Student: The target is an autophagy-related protein from a eukaryote, possibly just one domain of it: MKSSFKSEYPFEKRKAEAERISQKFQNRIPVICEKVEKSDVPDIDKRKYLVPGDLTVGQFVYVIRKRIMLPPEKAIFIFVNDTLPPTASLMSAVYQEHKDKDGFLYVTYSGENTFGSNTFQF

The starting nanobody is: EVQLQASGGGFVQPGGSLRLSCAASGYTISDDDMGWFRQAPGKEREFVSAILDFFPPKTYYADSVKGRFTISRDNSKNTVYLQMNSLRAEDTATYYCAPDIGFFDDDLDEYYGYWGQGTQVTVSS

Co-folded model of the target and the binder:
């Protein structure tokens, strides 16, 4: 799946921005968070986040739920490289394992626990 | 449109203290993450402090203010505070509070929320 942030900005600009953030904020993680294109959960109005590295994945999910004003009965799932990271993992650990070559961590969210590339399975 | 009202600024001598308050109309501060930001003349707006809506709450501070500033929340008053102690000339700025719409993105012009007028803090002899 192609990030719209990656489509809008060339690699060198994205890399420079991630480097600027890392130099200015040592324990912040530059994250791009975007909706899986076909999911019917609400869109997010801001996609670039400076996430404290001591948050867990579960705490970051809570932040995203609040940001999109998701009703408490609705499920949300967070994907990194098409997989669900463990909710107890630190965002800093996810970053070290999955950061992109440009220095950002790319995260997608969906109302389905299946990454959206298989949307016509029935 | 939500507007956040920062107040409590003023003139103070170096080493002095001020307490800033952030109140909102039409918005419940206690249900959200809140942040303090500041902008000195000719400089970019910068992050100062945040309080995240977890139990227990998580607080964060810019390195330049750690140990001197304390963020707190009073849910009964729908208000977030910034206690500023041991003030320095470098703390002179207009201070703003905002909901944390983007987790402290230091490109704060991308927070197209409602910053209000801010409150001026001037630290000078």
């Amino acid at each position: 799946m192609k990030s719209s942030f990656k489509s809008e900005y060339p690699f060198e600009k994205r890399k420079a921005e991630a480097e600027r953030i890392s130099q200015k904020f040592q324990n912040r993680i530059p994250v791009i968070c975007e909706k899986v294109e076909k999911s019917d959960v609400p869109d997010i109005d801001k996609r670039k986040y400076l996430v404290p590295g001591d948050l867990t994945v579960g705490q970051f999910v809570y932040v995203i739920r609040k940001r999109i004003m998701l009703p408490p009965e609705k499920a949300i799932f967070i994907f990194v490289n098409d997989t669900l990271p463990p909710t107890a993992s630190l965002m800093s650990a996810v970053y070290q394992e999955h950061k992109d070559k440009d220095g950002f961590l790319y995260v997608t969210y969906s109302g389905e626990n299946t990454f959206g590339s298989n949307t016509f399975q029935f | 449109e939500v507007q956040l009202q920062a107040s409590g600024g003023g003139f103070v001598q170096p080493g002095g203290s001020l307490r800033l308050s952030c109140a909102a109309s039409g918005y419940t501060i206690s249900d959200d993450d809140m942040g303090w930001f500041r902008q000195a003349p000719g400089k970019e707006r910068e992050f100062v402090s945040a309080i995240l809506d977890f139990f227990p709450p998580k607080t964060y501070y810019a390195d330049s203010v750690k140990g001197r500033f304390t963020i707190s929340r009073d849910n009964s008053k729908n208000t977030v505070y910034l206690q500023m102690n041991s003030l320095r000339a470098e703390d002179t700025a207009t201070y703003y509070c905002a909901p944390d719409i983007g987790f402290f993105d230091d490109d704060l012009d991308e927070y197209y929320g409602y910053w209000g007028q801010g409150t001026q803090v001037t630290v000078s002899s």

Where do they meet?

Tutor: The site combines hydrophobic target residues, including Phe25, Tyr49, Leu50, Pro52, Tyr62 and Val63, with basic ones such as Arg20, Lys46, Lys66 and Arg67. The nanobody mainly uses CDR2 and CDR3. Numbering runs sequentially along each chain, without an antibody scheme. All structures and binding outcomes here are computed predictions, not assay measurements.

Student: What does F103W+D106K do in CDR3?

Tutor: Predicted binding is about the same. Binder Trp103 keeps phenylalanine's contacts with target Tyr49 and Val63 but loses Pro52. Binder Lys106 gives up aspartate's salt bridges to target Arg20 and Lys24. The pose shifts and new contacts may compensate. The parent sequence, our best so far, stays.

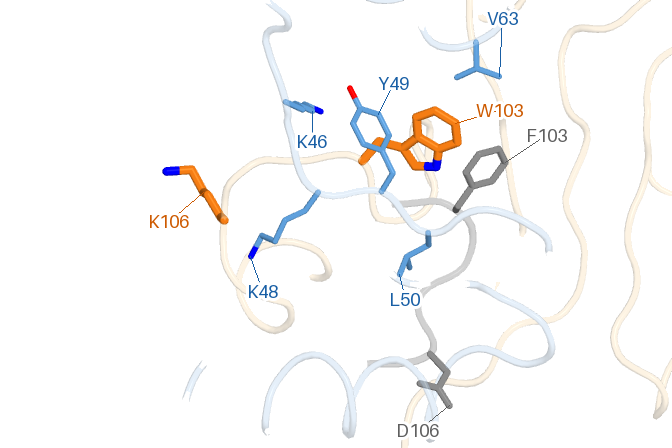
F103W+D106K near target Lys48, Tyr49 and Val63, with old side chains gray, new ones orange and target residues blue. The close-ups each come from a single predicted structure, whose polar contacts are dashed; the discussion ignores those that don't recur across predictions.

Student: And D31T+F103N?

Tutor: This is expected to be a weaker binder. No reliable pose emerges. Binder Asp31 only grazes target Lys66, so replacing hydrophobic Phe103 with polar asparagine is the likelier cause, though the changes aren't separated.

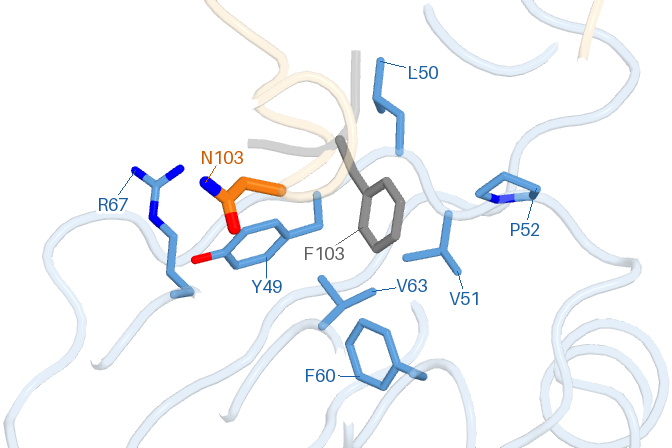
F103N near target Tyr49, Pro52 and Val63.

Student: What about F54N+D107Q?

Tutor: The prediction is a weaker binder, with an uncertain placement. In CDR2, binder Phe54 rests against target Gln59 and Tyr62, while binder Asp107 has no lasting contact. Losing the ring's packing plausibly matters more.

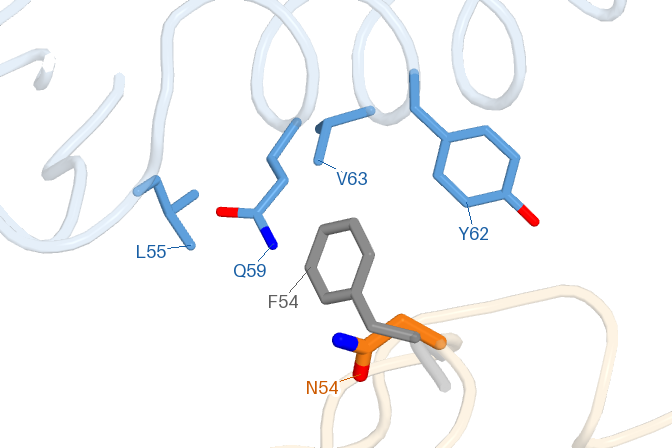
F54N near target Leu55, Gln59, Tyr62 and Val63.

Student: How does I101E+D106Q fare?

Tutor: It is expected to bind about as well as the parent sequence. Binder Glu101 mostly loses isoleucine's contact with target Arg67. Binder Gln106 drops the salt bridges but hydrogen-bonds to target Glu17, which probably repels aspartate. These effects may cancel.

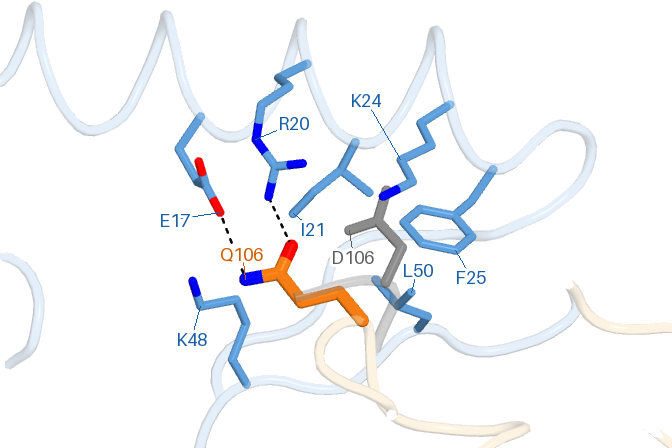
D106Q near target Glu17, Arg20 and Lys24.

Student: Next is F104L+E110D.

Tutor: Predicted strength hardly moves. Binder Phe104 lies against target Arg28 and Pro52, whereas leucine just brushes Leu50. A new backbone hydrogen bond from binder Gly102 to target Leu50 may offset the losses. Neither acid at binder position 110 makes steady contact.

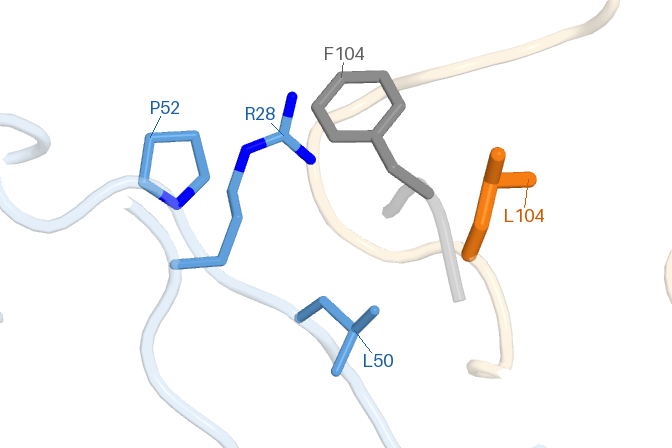
F104L near target Arg28, Leu50 and Pro52.

Student: And F103S+D106I?

Tutor: A weaker binder is expected. Binder Ser103 loses the ring's hydrophobic contacts, and binder Ile106 meets target Glu17 without forming salt bridges. Those bridges also vanish in earlier steps without a net cost, which casts suspicion on serine.

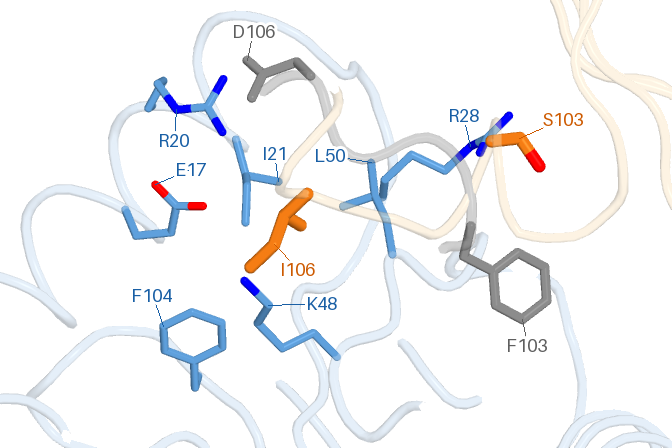
F103S+D106I near target Glu17, Arg20 and Leu50.

Student: What happens with D32W+E110Q?

Tutor: Expected binding stays level. In CDR1, binder Trp32 trades a salt bridge with target Lys66 for a glancing touch, and binder Gln110 scarcely reaches target Lys46. That bridge seems dispensable, perhaps because binder Asp33 and Asp53 also pair with the lysine.

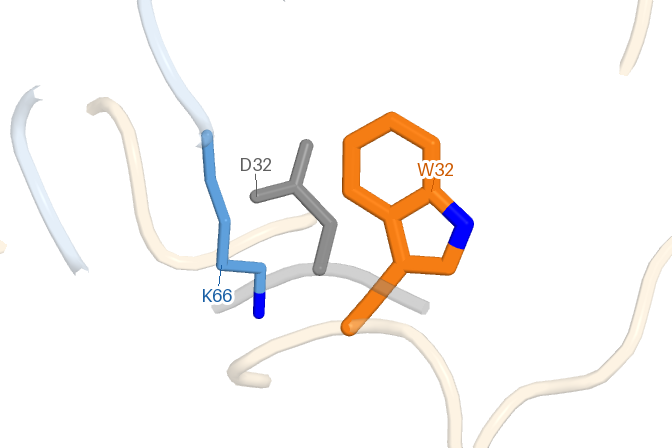
D32W near target Lys66.

Student: And I101V+F103A?

Tutor: The variant is predicted to be a weaker binder and has no dependable pose. Both side chains shrink, which may leave too little to cover target Arg67 and the Tyr49, Pro52 and Val63 patch.

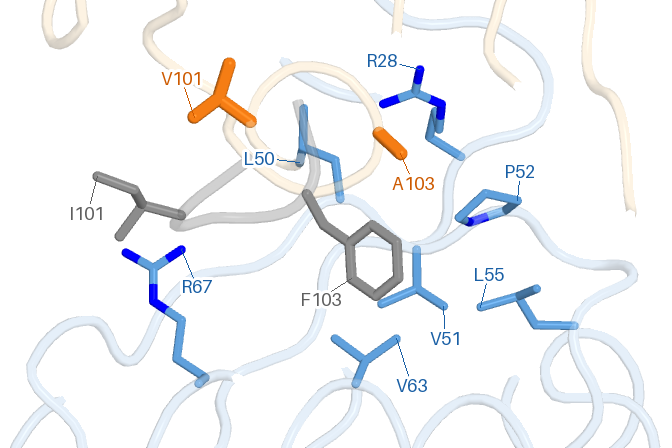
I101V+F103A near target Pro52, Val63 and Arg67.

Student: What about F104N alone?

Tutor: No real difference in binding is predicted. The pose shifts, and binder Asn104 leaves target Arg28 and Pro52 to skim Lys46 and Lys48. In this parent sequence, the ring at 104 appears to contribute little.

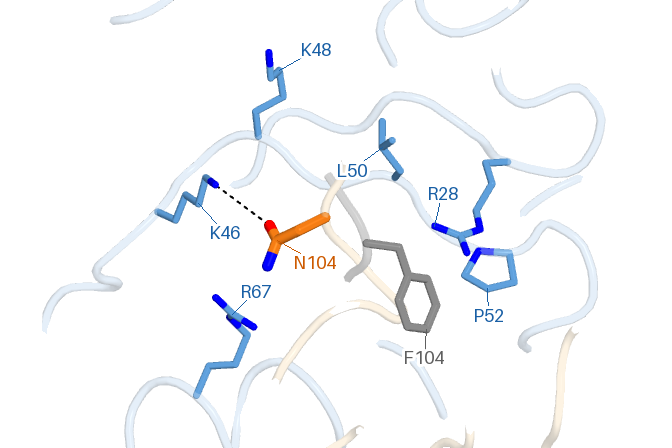
F104N near target Arg28, Lys46, Lys48 and Pro52.

Student: And D109G in CDR3?

Tutor: This is expected to be a stronger binder, and it becomes the parent sequence. Neither residue holds a steady target contact, so contacts don't explain it. Glycine may free the loop to bend, or relieve crowding among its acids.

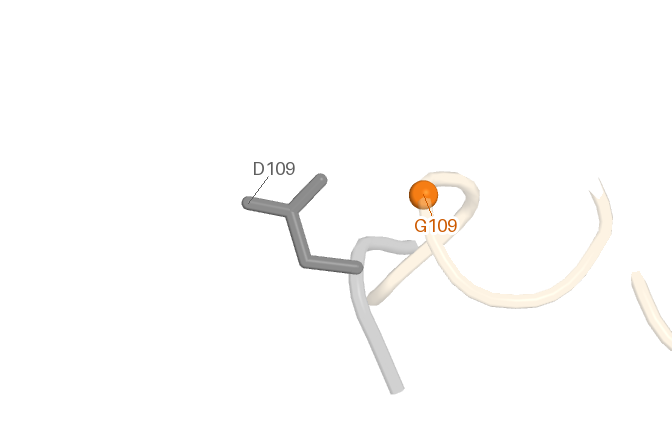
D109G, with no target residue close enough to draw.

Student: What does G102L+F103A do?

Tutor: A stronger binder is predicted, so both changes carry forward. The pose shifts. Where glycine had no stable contact, binder Leu102 covers target Pro52 and Val63 and makes a backbone hydrogen bond with Leu50. Binder residue 103 moves from target Arg28 and Pro52 to Lys46 and Tyr49. Leucine may take over the hydrophobic role, which would explain why alanine fares differently here than alongside Gly102.

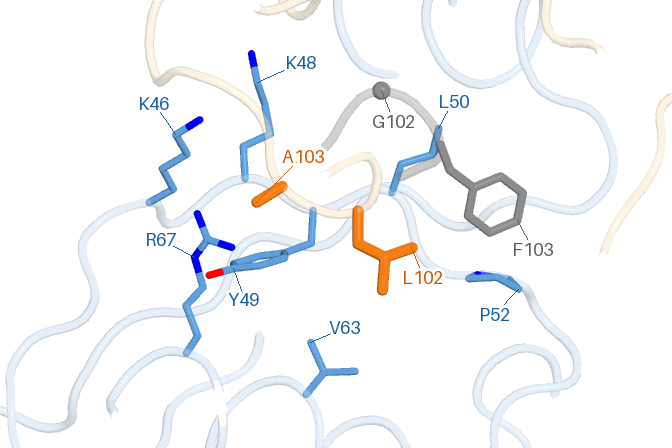
G102L+F103A near target Lys46, Tyr49, Leu50, Pro52 and Val63.

Student: How about F54L?

Tutor: It should bind much like the new parent sequence, which stays. Binder Leu54 retains target Gln59 and Tyr62 but loses Leu55 and Val63. Hydrophobic bulk seems sufficient here, even without a ring.

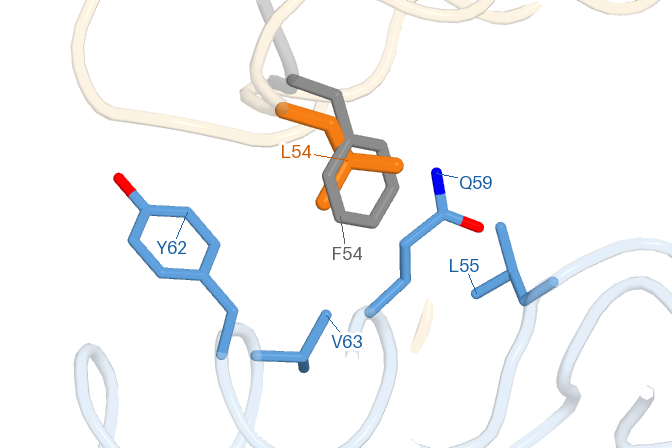
F54L near target Leu55, Gln59, Tyr62 and Val63.

Student: And A103W+D106N?

Tutor: Together they are expected to make a weaker binder. Binder Trp103 adds target Arg67 to alanine's contacts, but binder Asn106 loses aspartate's salt bridge to target Arg47, and binder Leu108 leaves target Glu17. Either the added bulk or the lost charge could be responsible.

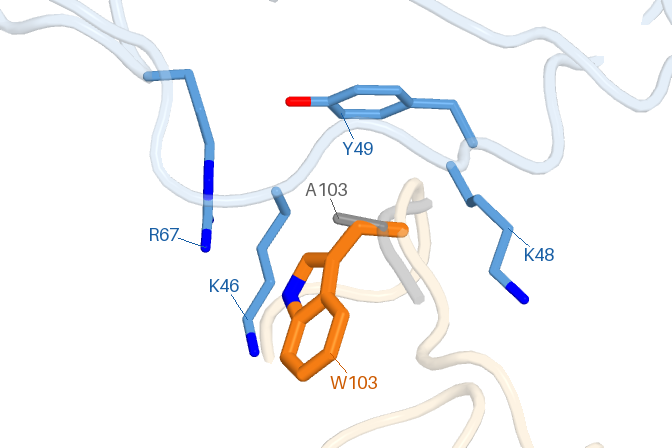
A103W near target Lys46, Tyr49 and Arg67.

Student: What of A103Y+G109M?

Tutor: It comes out as a weaker binder in the prediction. Binder Tyr103 keeps target Lys46 but loses Tyr49. Binder Met109 lacks the backbone hydrogen bond that glycine makes to target Glu17 in the current pose. Salt bridges rearrange too, suggesting that the larger residues disturb the loop.

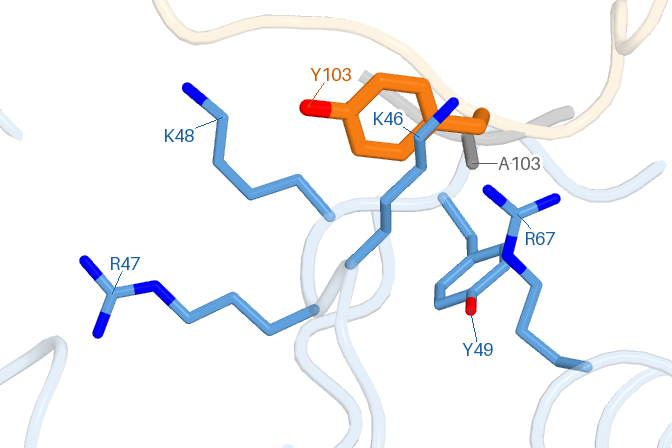
A103Y near target Lys46, Arg47 and Tyr49.

Student: And F54R+Y111F?

Tutor: That is expected to be a far weaker binder, with no convincing pose. Binder Arg54 would bring charge to a largely hydrophobic patch near target Lys66, a plausible mismatch. Binder Tyr111, which lies against target Arg20 and Phe25, loses its hydroxyl, and that could also contribute.

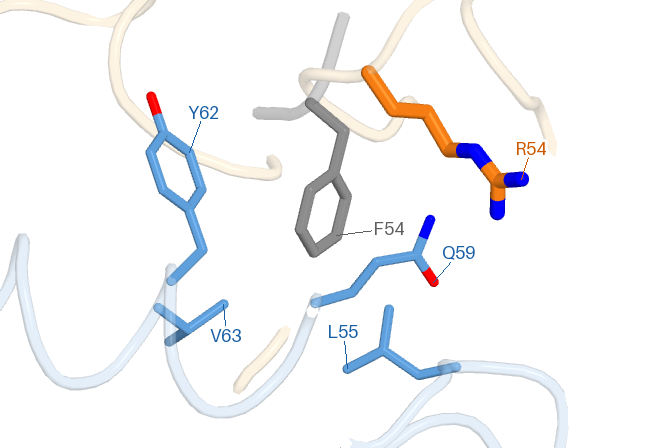
F54R near target Leu55, Tyr62 and Val63.

Student: Next comes D100N+G109Y.

Tutor: A weaker binder is the prediction. Binder Asn100 hydrogen-bonds to target Arg67 but gives up aspartate's salt bridges to it and Lys46. Binder Tyr109 loses glycine's bond to target Glu17 and finds no replacement. Both losses may count.

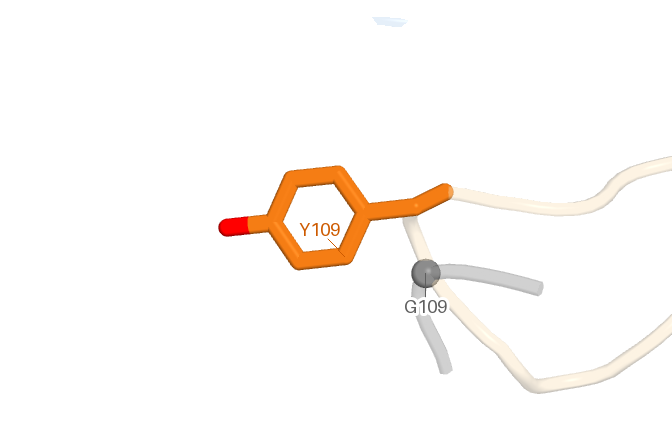
G109Y, with no target residue close enough to draw.

Student: What about L52G+L108V?

Tutor: The pair is predicted to give a much weaker binder, which can't be placed reliably. In the parent sequence, binder Leu52 touches target Pro52, and binder Leu108 nestles among target Phe5, Tyr9, Lys13 and Glu17. Trimming both probably sacrifices packing, and glycine may also loosen CDR2.

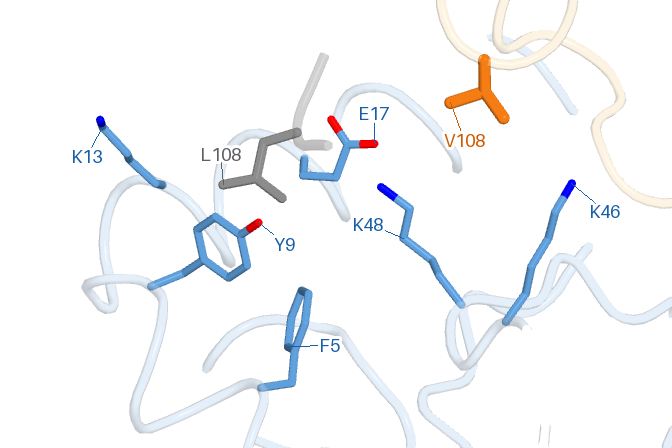
L108V near target Phe5, Tyr9, Lys13 and Glu17.

Student: And F55P+Y111W?

Tutor: This is expected to be a stronger binder, and both changes are kept. Binder Pro55 meets target Tyr62, where phenylalanine had no consistent contact, and may stiffen CDR2. Binder Trp111 stays on target Phe25 but leaves Arg20. Neither change can be credited alone.

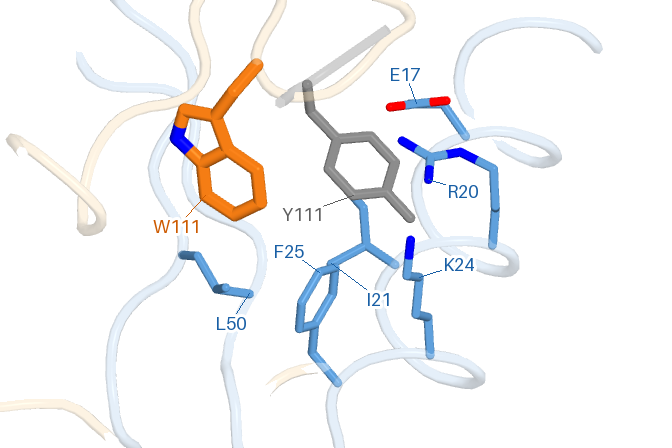
Y111W near target Arg20, Lys24 and Phe25.

Student: Which design is best overall?

Tutor: That one, carrying F55P+G102L+F103A+D109G+Y111W. It is expected to be a far stronger binder than the starting nanobody, and its interface is predicted with confidence: EVQLQASGGGFVQPGGSLRLSCAASGYTISDDDMGWFRQAPGKEREFVSAILDFPPPKTYYADSVKGRFTISRDNSKNTVYLQMNSLRAEDTATYYCAPDILAFDDDLGEWYGYWGQGTQVTVSS

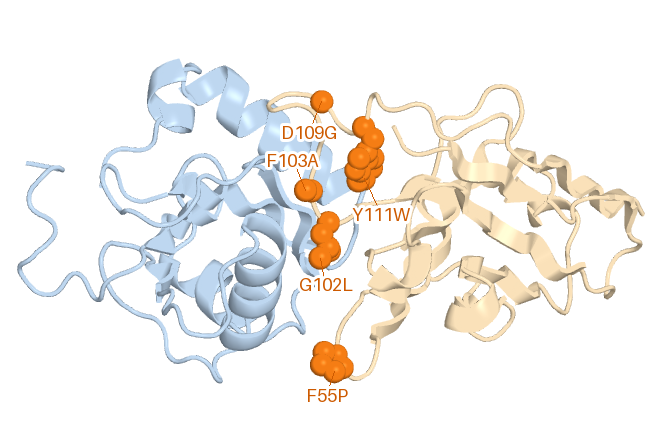
The final complex, with the target pale blue, the binder pale orange and changed side chains as orange spheres.

Student: So what does this target want from a binder?

Tutor: The predictions favor hydrophobic side chains at binder 54, against target Tyr62, and at 102, against Val63. Binder Leu102 and Phe104 pair their backbones with the target strand at Leu50 and Lys48. Phe104 now also covers target Ile21 and Phe25, so its earlier tolerance of change may no longer hold. Binder Pro55, Leu108 and Trp111 extend the packing.

Around that core, acids suit the target's basic residues: binder Asp53 meets Lys66, Asp100 meets Lys46 and Arg67, Asp107 meets Arg47, and Glu110 meets Arg20 and Lys24.

The predictions also favor glycine at binder 109 and, beside Leu102, alanine at 103. They argue against polar or charged residues at 54, shrinking 103 without a hydrophobic neighbor at 102, and trimming Leu52 and Leu108 together. Most of these lessons come from paired changes, so individual contributions remain inferences.